# Mutating a nanobody against a Stackebrandtia DUF2470 protein

The nanobody covers a mostly helical surface of its target, a DUF2470 domain-containing protein from Stackebrandtia. Exposed nonpolar side chains lie there among histidines, arginines and acidic residues. All structures and effects on binding described here are computed rather than measured.

Target sequence: MSNPFTPEVIAAITRHMNHDHGEDTLLICRGVGGHPDATAATMDTFDGDGADFTATVGGSPTTLRIPWSRPLTQRAEVRPEIVRIFHESRAKLGLAD

Starting nanobody: QVQLQESGGGLVQPGGSLRLSCAASGRTFSGFIVSWFRQAPGKEREFVAVADLKGDVTFYADSVQGRFTVSRDDAKNTVYLQMNSLKPEDTAVYYCAILTDSSSLLGFSYWGQGTQVTVSS

In silico complex, binder last:
Amino acid sequence: MSNPFTPEVIAAITRHMNHDHGEDTLLICRGVGGHPDATAATMDTFDGDGADFTATVGGSPTTLRIPWSRPLTQRAEVRPEIVRIFHESRAKLGLAD
Amino acid sequence: QVQLQESGGGLVQPGGSLRLSCAASGRTFSGFIVSWFRQAPGKEREFVAVADLKGDVTFYADSVQGRFTVSRDDAKNTVYLQMNSLKPEDTAVYYCAILTDSSSLLGFSYWGQGTQVTVSS
Repeated sequence: MSNPFTPEVIAAITRHMNHDHGEDTLLICRGVGGHPDATAATMDTFDGDGADFTATVGGSPTTLRIPWSRPLTQRAEVRPEIVRIFHESRAKLGLAD
Repeated sequence: QVQLQESGGGLVQPGGSLRLSCAASGRTFSGFIVSWFRQAPGKEREFVAVADLKGDVTFYADSVQGRFTVSRDDAKNTVYLQMNSLKPEDTAVYYCAILTDSSSLLGFSYWGQGTQVTVSS
């Protein structure tokens, strides 16, 4: 299935996560992303089925993909799904909300 | 400025249902993310649900998926949490909170005072 999101939407959201929410992006990769010792992370892209990240683990880049809880088709679904994944990541890491 | 007031909590038997309300007063912010959280005695506050009111989309914690549903009434500026098939482990104080467009993913800017839900025989 083709990506339901335009390059412009993908760029806006990934730039926002990387520029304004870098610590949140790192926590997502540590938690749901499964790399608790990652030291840096970027959100690279996403499609209707999930998002792709690069995390720095042991000084080396490691790519990973986090699936959405269900297929997404609307820009309005992306932010609340990221919020869900963030809080699940904090729970996995034993952090309070 | 926005004020939130939760209501609808109470005592219910296992398998029962409750509907919580989160009424907002003051200006309603376009693009609001509204979330429900809960905190059981002696436990950390945990995420329950998140909704984008503008896009009319909602996502849930795994522990409540299929049992809880968020809805809203735009005329009353109110968001609801319908809780079905309640279990004793759902016992908690339930809070609604609003994440504004400019805030951190940690930074819910407005919180209600909470409403107690007790599921007990």

Residues are numbered sequentially along each chain, not by an antibody scheme. At the start, the nanobody's CDR2 lies against target residues from Arg70 to Val83, and its CDR1 touches Arg79. Its framework meets Arg84, His87 and Asp97, while CDR3 reaches Met17, His21, Phe86 and His87. Each mutant is made from and compared with the parent sequence, the best design so far.

## The CDR loops along the target helix

L99E, in CDR3, is inferior by the score. Leu99 only grazes target Arg79 and Val83, yet with glutamate there the model cannot place the nanobody reliably. Although an acid could pair with the arginine, the cost of removing water from a charge beside the valine may outweigh that.

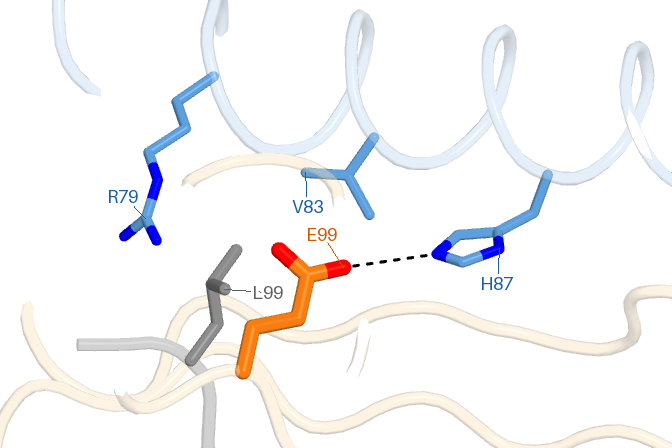
L99E is shown with the old side chain in gray, the new one in orange, and target Arg79, Val83 and His87 in blue. Here and below, any dashes link polar atoms that lie close in one sampled model; some don't hold up in repeat predictions, and the text doesn't count them.

The combination of I33Y in CDR1, G55S in CDR2 and L106G in CDR3 is computed to be highly favorable and becomes the parent sequence. Ile33 rests against target Arg79, whereas the broader Tyr33 also covers Pro80, which nanobody Asp52 no longer presses against. Ser55, like the glycine, only brushes target Ala76. Gly106 gives up the leucine's packing against target Phe86. Aromatic rings often sit well on proline, so Tyr33 is a plausible contributor, but no mutation here is tested alone.

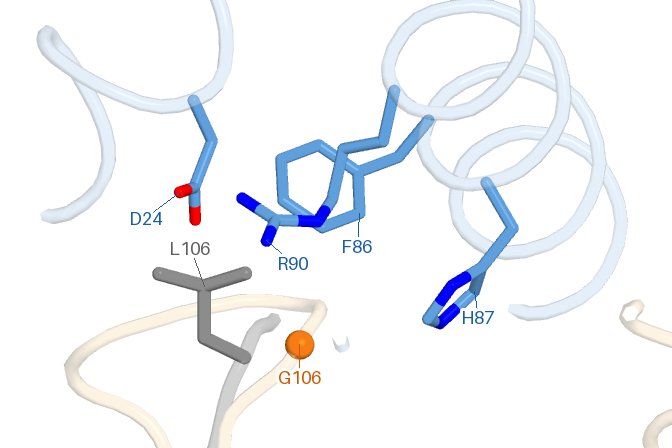
L106G is shown with target Asp24, Phe86, His87 and Arg90.

Together, the CDR3 mutations S102D, S104L and G106S are far inferior by the score. Ser104 forms a hydrogen bond with target Asp24, which Leu104 trades for packing against His21 and Arg79. Position 102 stays at the fringe of those last two residues, and the faint contact at 106 moves from target Phe86 and His87 to Asp24. Losing the hydrogen bond may matter, although the three effects cannot be separated.

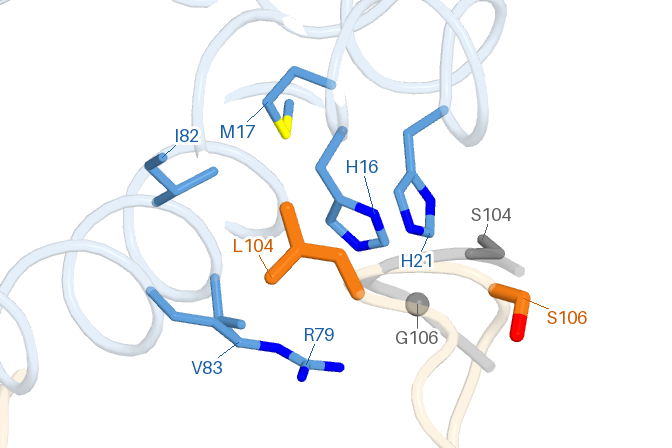
S104L and G106S appear near target Met17, His21 and Arg79, with the old binder laid onto the new pose.

F108L, also in CDR3, is computed to be strongly unfavorable. Phe108 lies against target His87, while the smaller leucine finds no lasting contact. The nanobody shifts: its Tyr33 gains a hydrogen bond to target Arg79 and contact with Val83, and its Ser35 bonds to His87. However, nanobody Phe47, Val50 and Phe59 lose their packing against His87, Val83 and Arg84, respectively. The ring at 108 probably helps hold the whole binder in position.

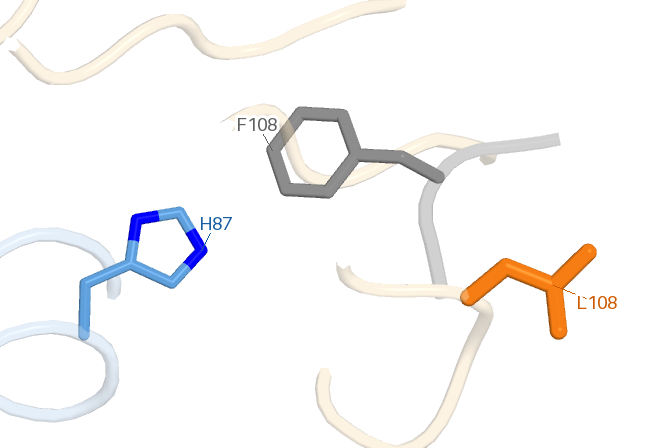
F108L is shown beside target His87.

## CDR2 over target Pro80 and Val83

By the score, D52Y is far inferior to the parent sequence. Asp52 lightly touches target Ala76 and Pro80. In the mutant the binder sits differently, and Tyr52 merely skims target Val83. There may be too little room for a large ring in the original arrangement.

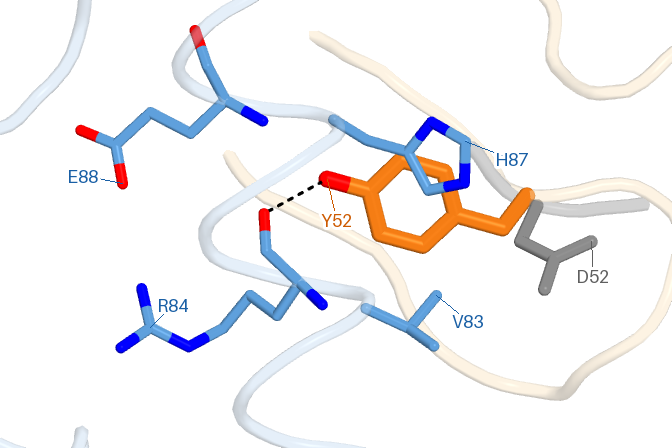
D52Y appears with target Val83, Arg84, His87 and Glu88, with the old binder laid onto the new pose.

The computed effect of V50S is very unfavorable. Val50 nestles against target Pro80 and Val83, and the serine mutant has no dependable predicted placement. A small hydroxyl side chain is probably a poor substitute for valine against two nonpolar partners.

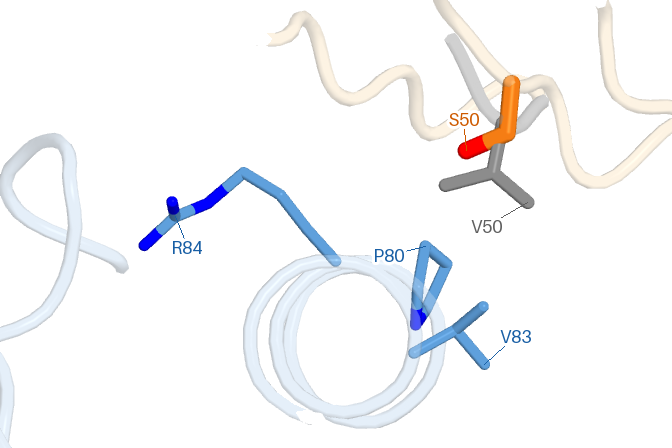
V50S is overlaid on the earlier design's pose, near target Pro80, Val83 and Arg84.

## The CDR3 and CDR2 ends of the interface

L105Y, in CDR3, is computed to be unfavorable. Leu105 fits against target Asp24, Ile82 and Phe86, and its backbone forms a hydrogen bond with Asp24. Tyrosine keeps all of this, reaches target Met17, His21, Arg79 and Val83, and adds a backbone hydrogen bond with His87. The contacts do not explain the result, which shows that touching more of the target need not improve a design.

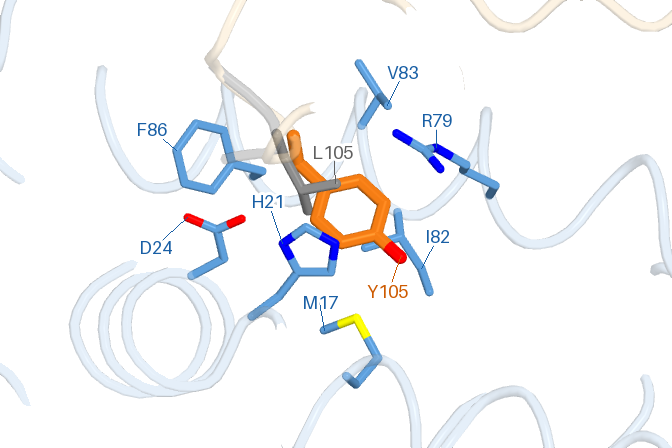
L105Y is shown among target Met17, His21, Asp24, Ile82 and Phe86.

A mutant carrying S55Q in CDR2 with S102E and L105Q in CDR3 is far inferior by the score. In the parent sequence, Ser55 has only slight contact with target Ala76, as does Ser102 with His21 and Arg79, while Leu105 is well seated. The mutant yields no trustworthy complex. A polar amide in place of the leucine is one possible cause, but the other mutations may contribute.

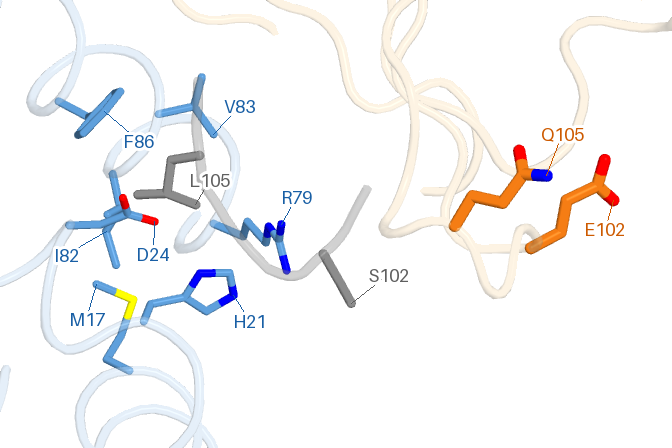
L105Q and S102E are overlaid on the earlier design's pose, near target His21, Asp24, Arg79 and Phe86.

In CDR2, V57R is computed to be highly unfavorable. Val57 leans on target Glu77, so a positive charge might seem a good match, yet the mutant cannot be placed with confidence. Arginine may be too long for the site, or may be repelled by nearby target Arg70.

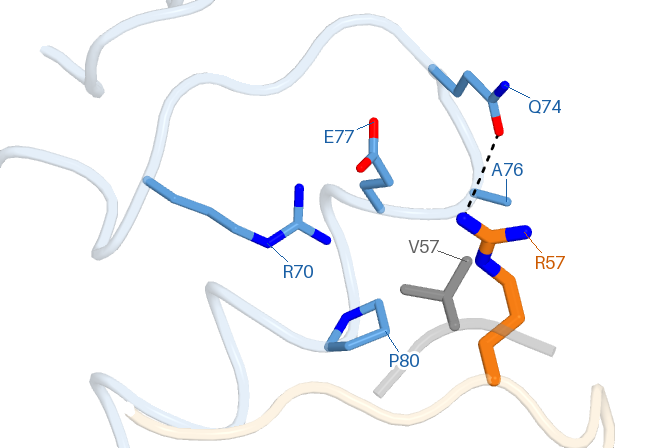
V57R is shown with target Arg70, Ala76, Glu77 and Pro80.

Combining V57R with S102Q and L105T gives a mutant that is far inferior by the score. It alters the contact with target Glu77, the peripheral position 102 and the leucine that meets target Ile82 and Phe86, and no reliable arrangement emerges. Since V57R does this alone, the result says little about the two CDR3 mutations.

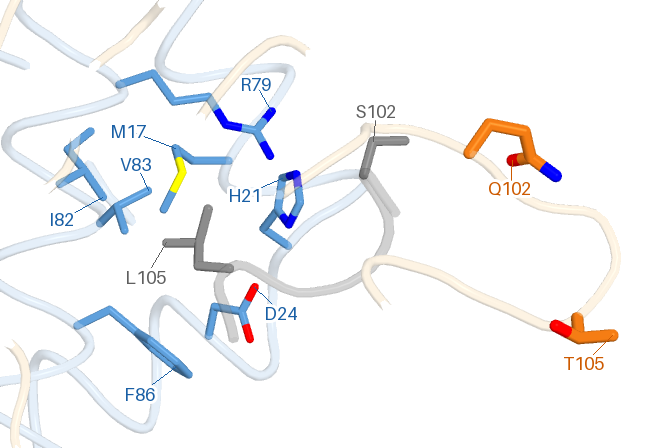
L105T and S102Q are overlaid on the earlier design's pose, near target His21, Asp24, Ile82 and Phe86.

V57N is strongly unfavorable in the computation. Asparagine still lies against target Glu77, and nanobody Leu105 gains contact with target His21, so the contacts offer no clear cause. Taken with V57R, this suggests that position 57 prefers a compact nonpolar side chain even beside an acid.

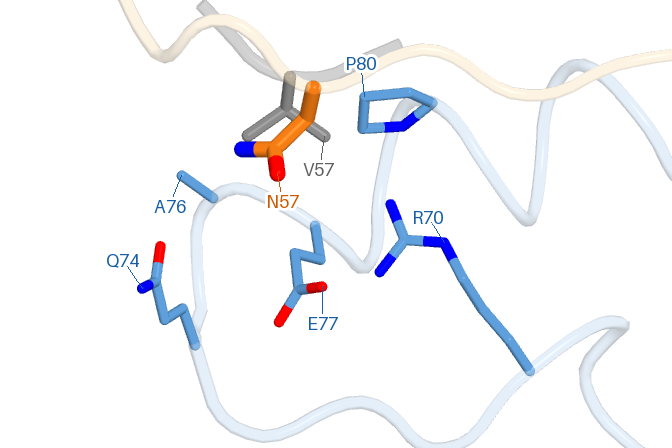
V57N is shown with target Arg70, Ala76, Glu77 and Pro80.

The score places S55I, in the same loop, as far inferior. Isoleucine turns the serine's glancing touch on target Ala76 into real packing, and nanobody Asp62 gains a backbone hydrogen bond with target Glu88. Meanwhile, nanobody Phe59 loses contact with target Glu77. Added bulk at 55 may disturb how the rest of CDR2 sits.

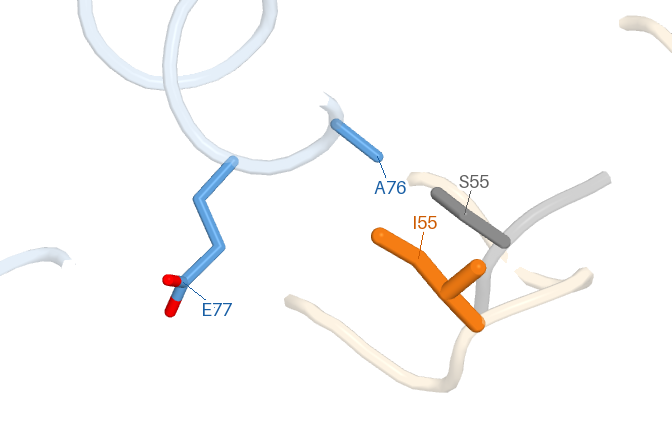
S55I is shown beside target Ala76 and Glu77.

Back in CDR3, L105P is inferior by the score. Proline keeps the packing against target Asp24 and Phe86 but exchanges Ile82 for Val83, and the backbone hydrogen bond is now with His87 instead of Asp24. Proline is nonpolar, but its short ring and missing backbone NH may keep it from fitting as leucine does.

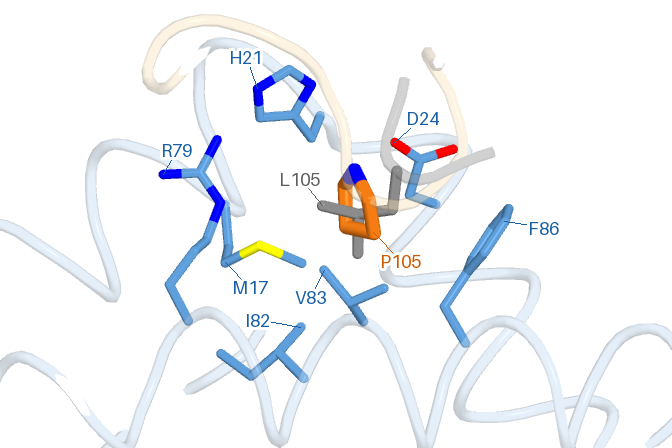
L105P is shown among target Asp24, Ile82, Val83 and Phe86.

L105D is computed to be very unfavorable. The leucine's contacts with target Asp24, Ile82 and Phe86 give way to a complex too uncertain to interpret. Aspartate would put a negative charge beside Asp24 and among nonpolar groups, which may be why it costs more than tyrosine or proline.

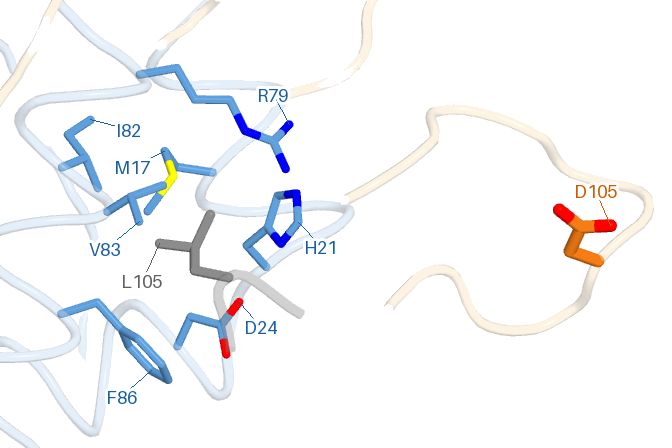
L105D is overlaid on the earlier design's pose, near target Met17, Asp24, Ile82 and Phe86.

## Beside target Arg70 and His87

T58A, in CDR2, is superior by the score and joins the parent sequence. Thr58 makes a backbone hydrogen bond with target Arg70, whereas Ala58 hardly reaches that residue. The contacts do not account for the gain, though a smaller side chain might let the loop settle more easily.

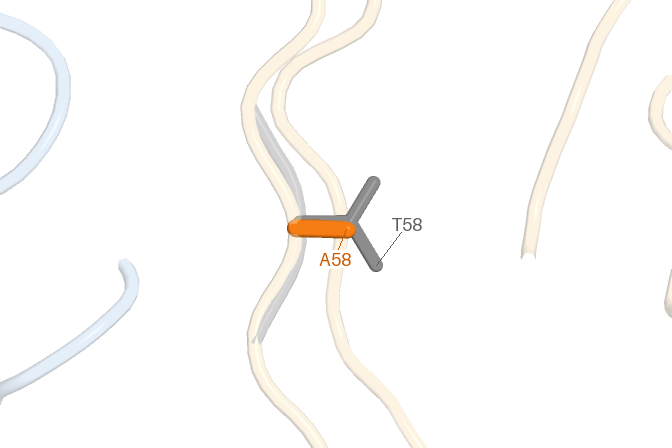
T58A is shown with no target residue close enough to be drawn.

F108Y, in CDR3, is computed to be favorable and is also kept. In the parent sequence that now carries Ala58, Phe108 only just touches target His87. Tyr108 both rests against that histidine and forms a hydrogen bond with it, although nanobody Ser104 loses its bond to target Asp24. Read alongside F108L, this suggests that the site suits an aromatic ring, particularly one with a hydroxyl for the histidine.

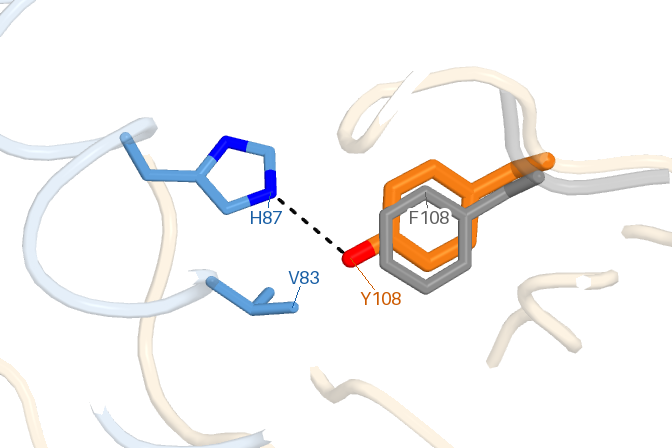
F108Y is shown with target Val83 and His87.

## The interface as a whole

The best design carries I33Y, G55S, T58A, L106G and F108Y. It is far superior to the starting nanobody by the score, and its interface is predicted with confidence.

Final nanobody: QVQLQESGGGLVQPGGSLRLSCAASGRTFSGFYVSWFRQAPGKEREFVAVADLKSDVAFYADSVQGRFTVSRDDAKNTVYLQMNSLKPEDTAVYYCAILTDSSSLGGYSYWGQGTQVTVSS

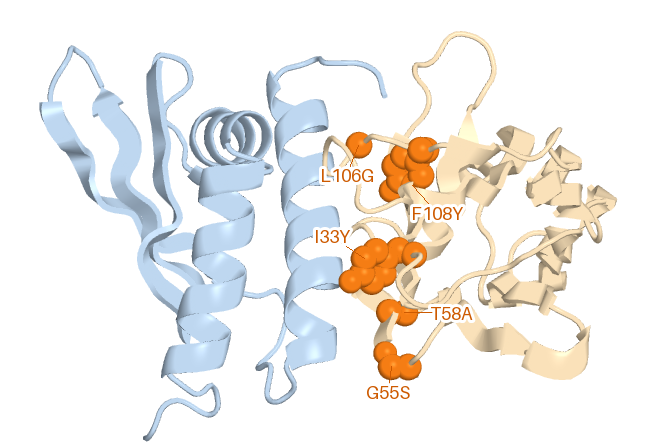
The whole final complex is shown with the target in pale blue, the binder in pale orange, and side chains that differ from the start as orange spheres.

The predictions favor nonpolar cover for target Pro80 and Val83, supplied by nanobody Tyr33, Val50, Val57, Phe59 and Leu99. Around target His87 they favor aromatic rings: Phe37 and Phe47 of the framework, which are never varied, and a tyrosine at 108 that also forms a hydrogen bond. At nanobody position 105, leucine is preferred to every replacement tried, and in the final model it meets target Met17, Asp24, Arg79 and Phe86. Polar links complete the modelled interface, from the Leu105 backbone to target Asp24, from nanobody Arg45 to the backbone of target Asp97, and through a salt bridge between nanobody Asp101 and target Arg79.

On the nanobody, the predictions argue against polar or charged replacements at 50, 57, 99 and 105, added bulk at 52 and 55, and loss of the ring at 108. They favor alanine over threonine at 58, and they favor the small Ser55 and Gly106 in combination with Tyr33.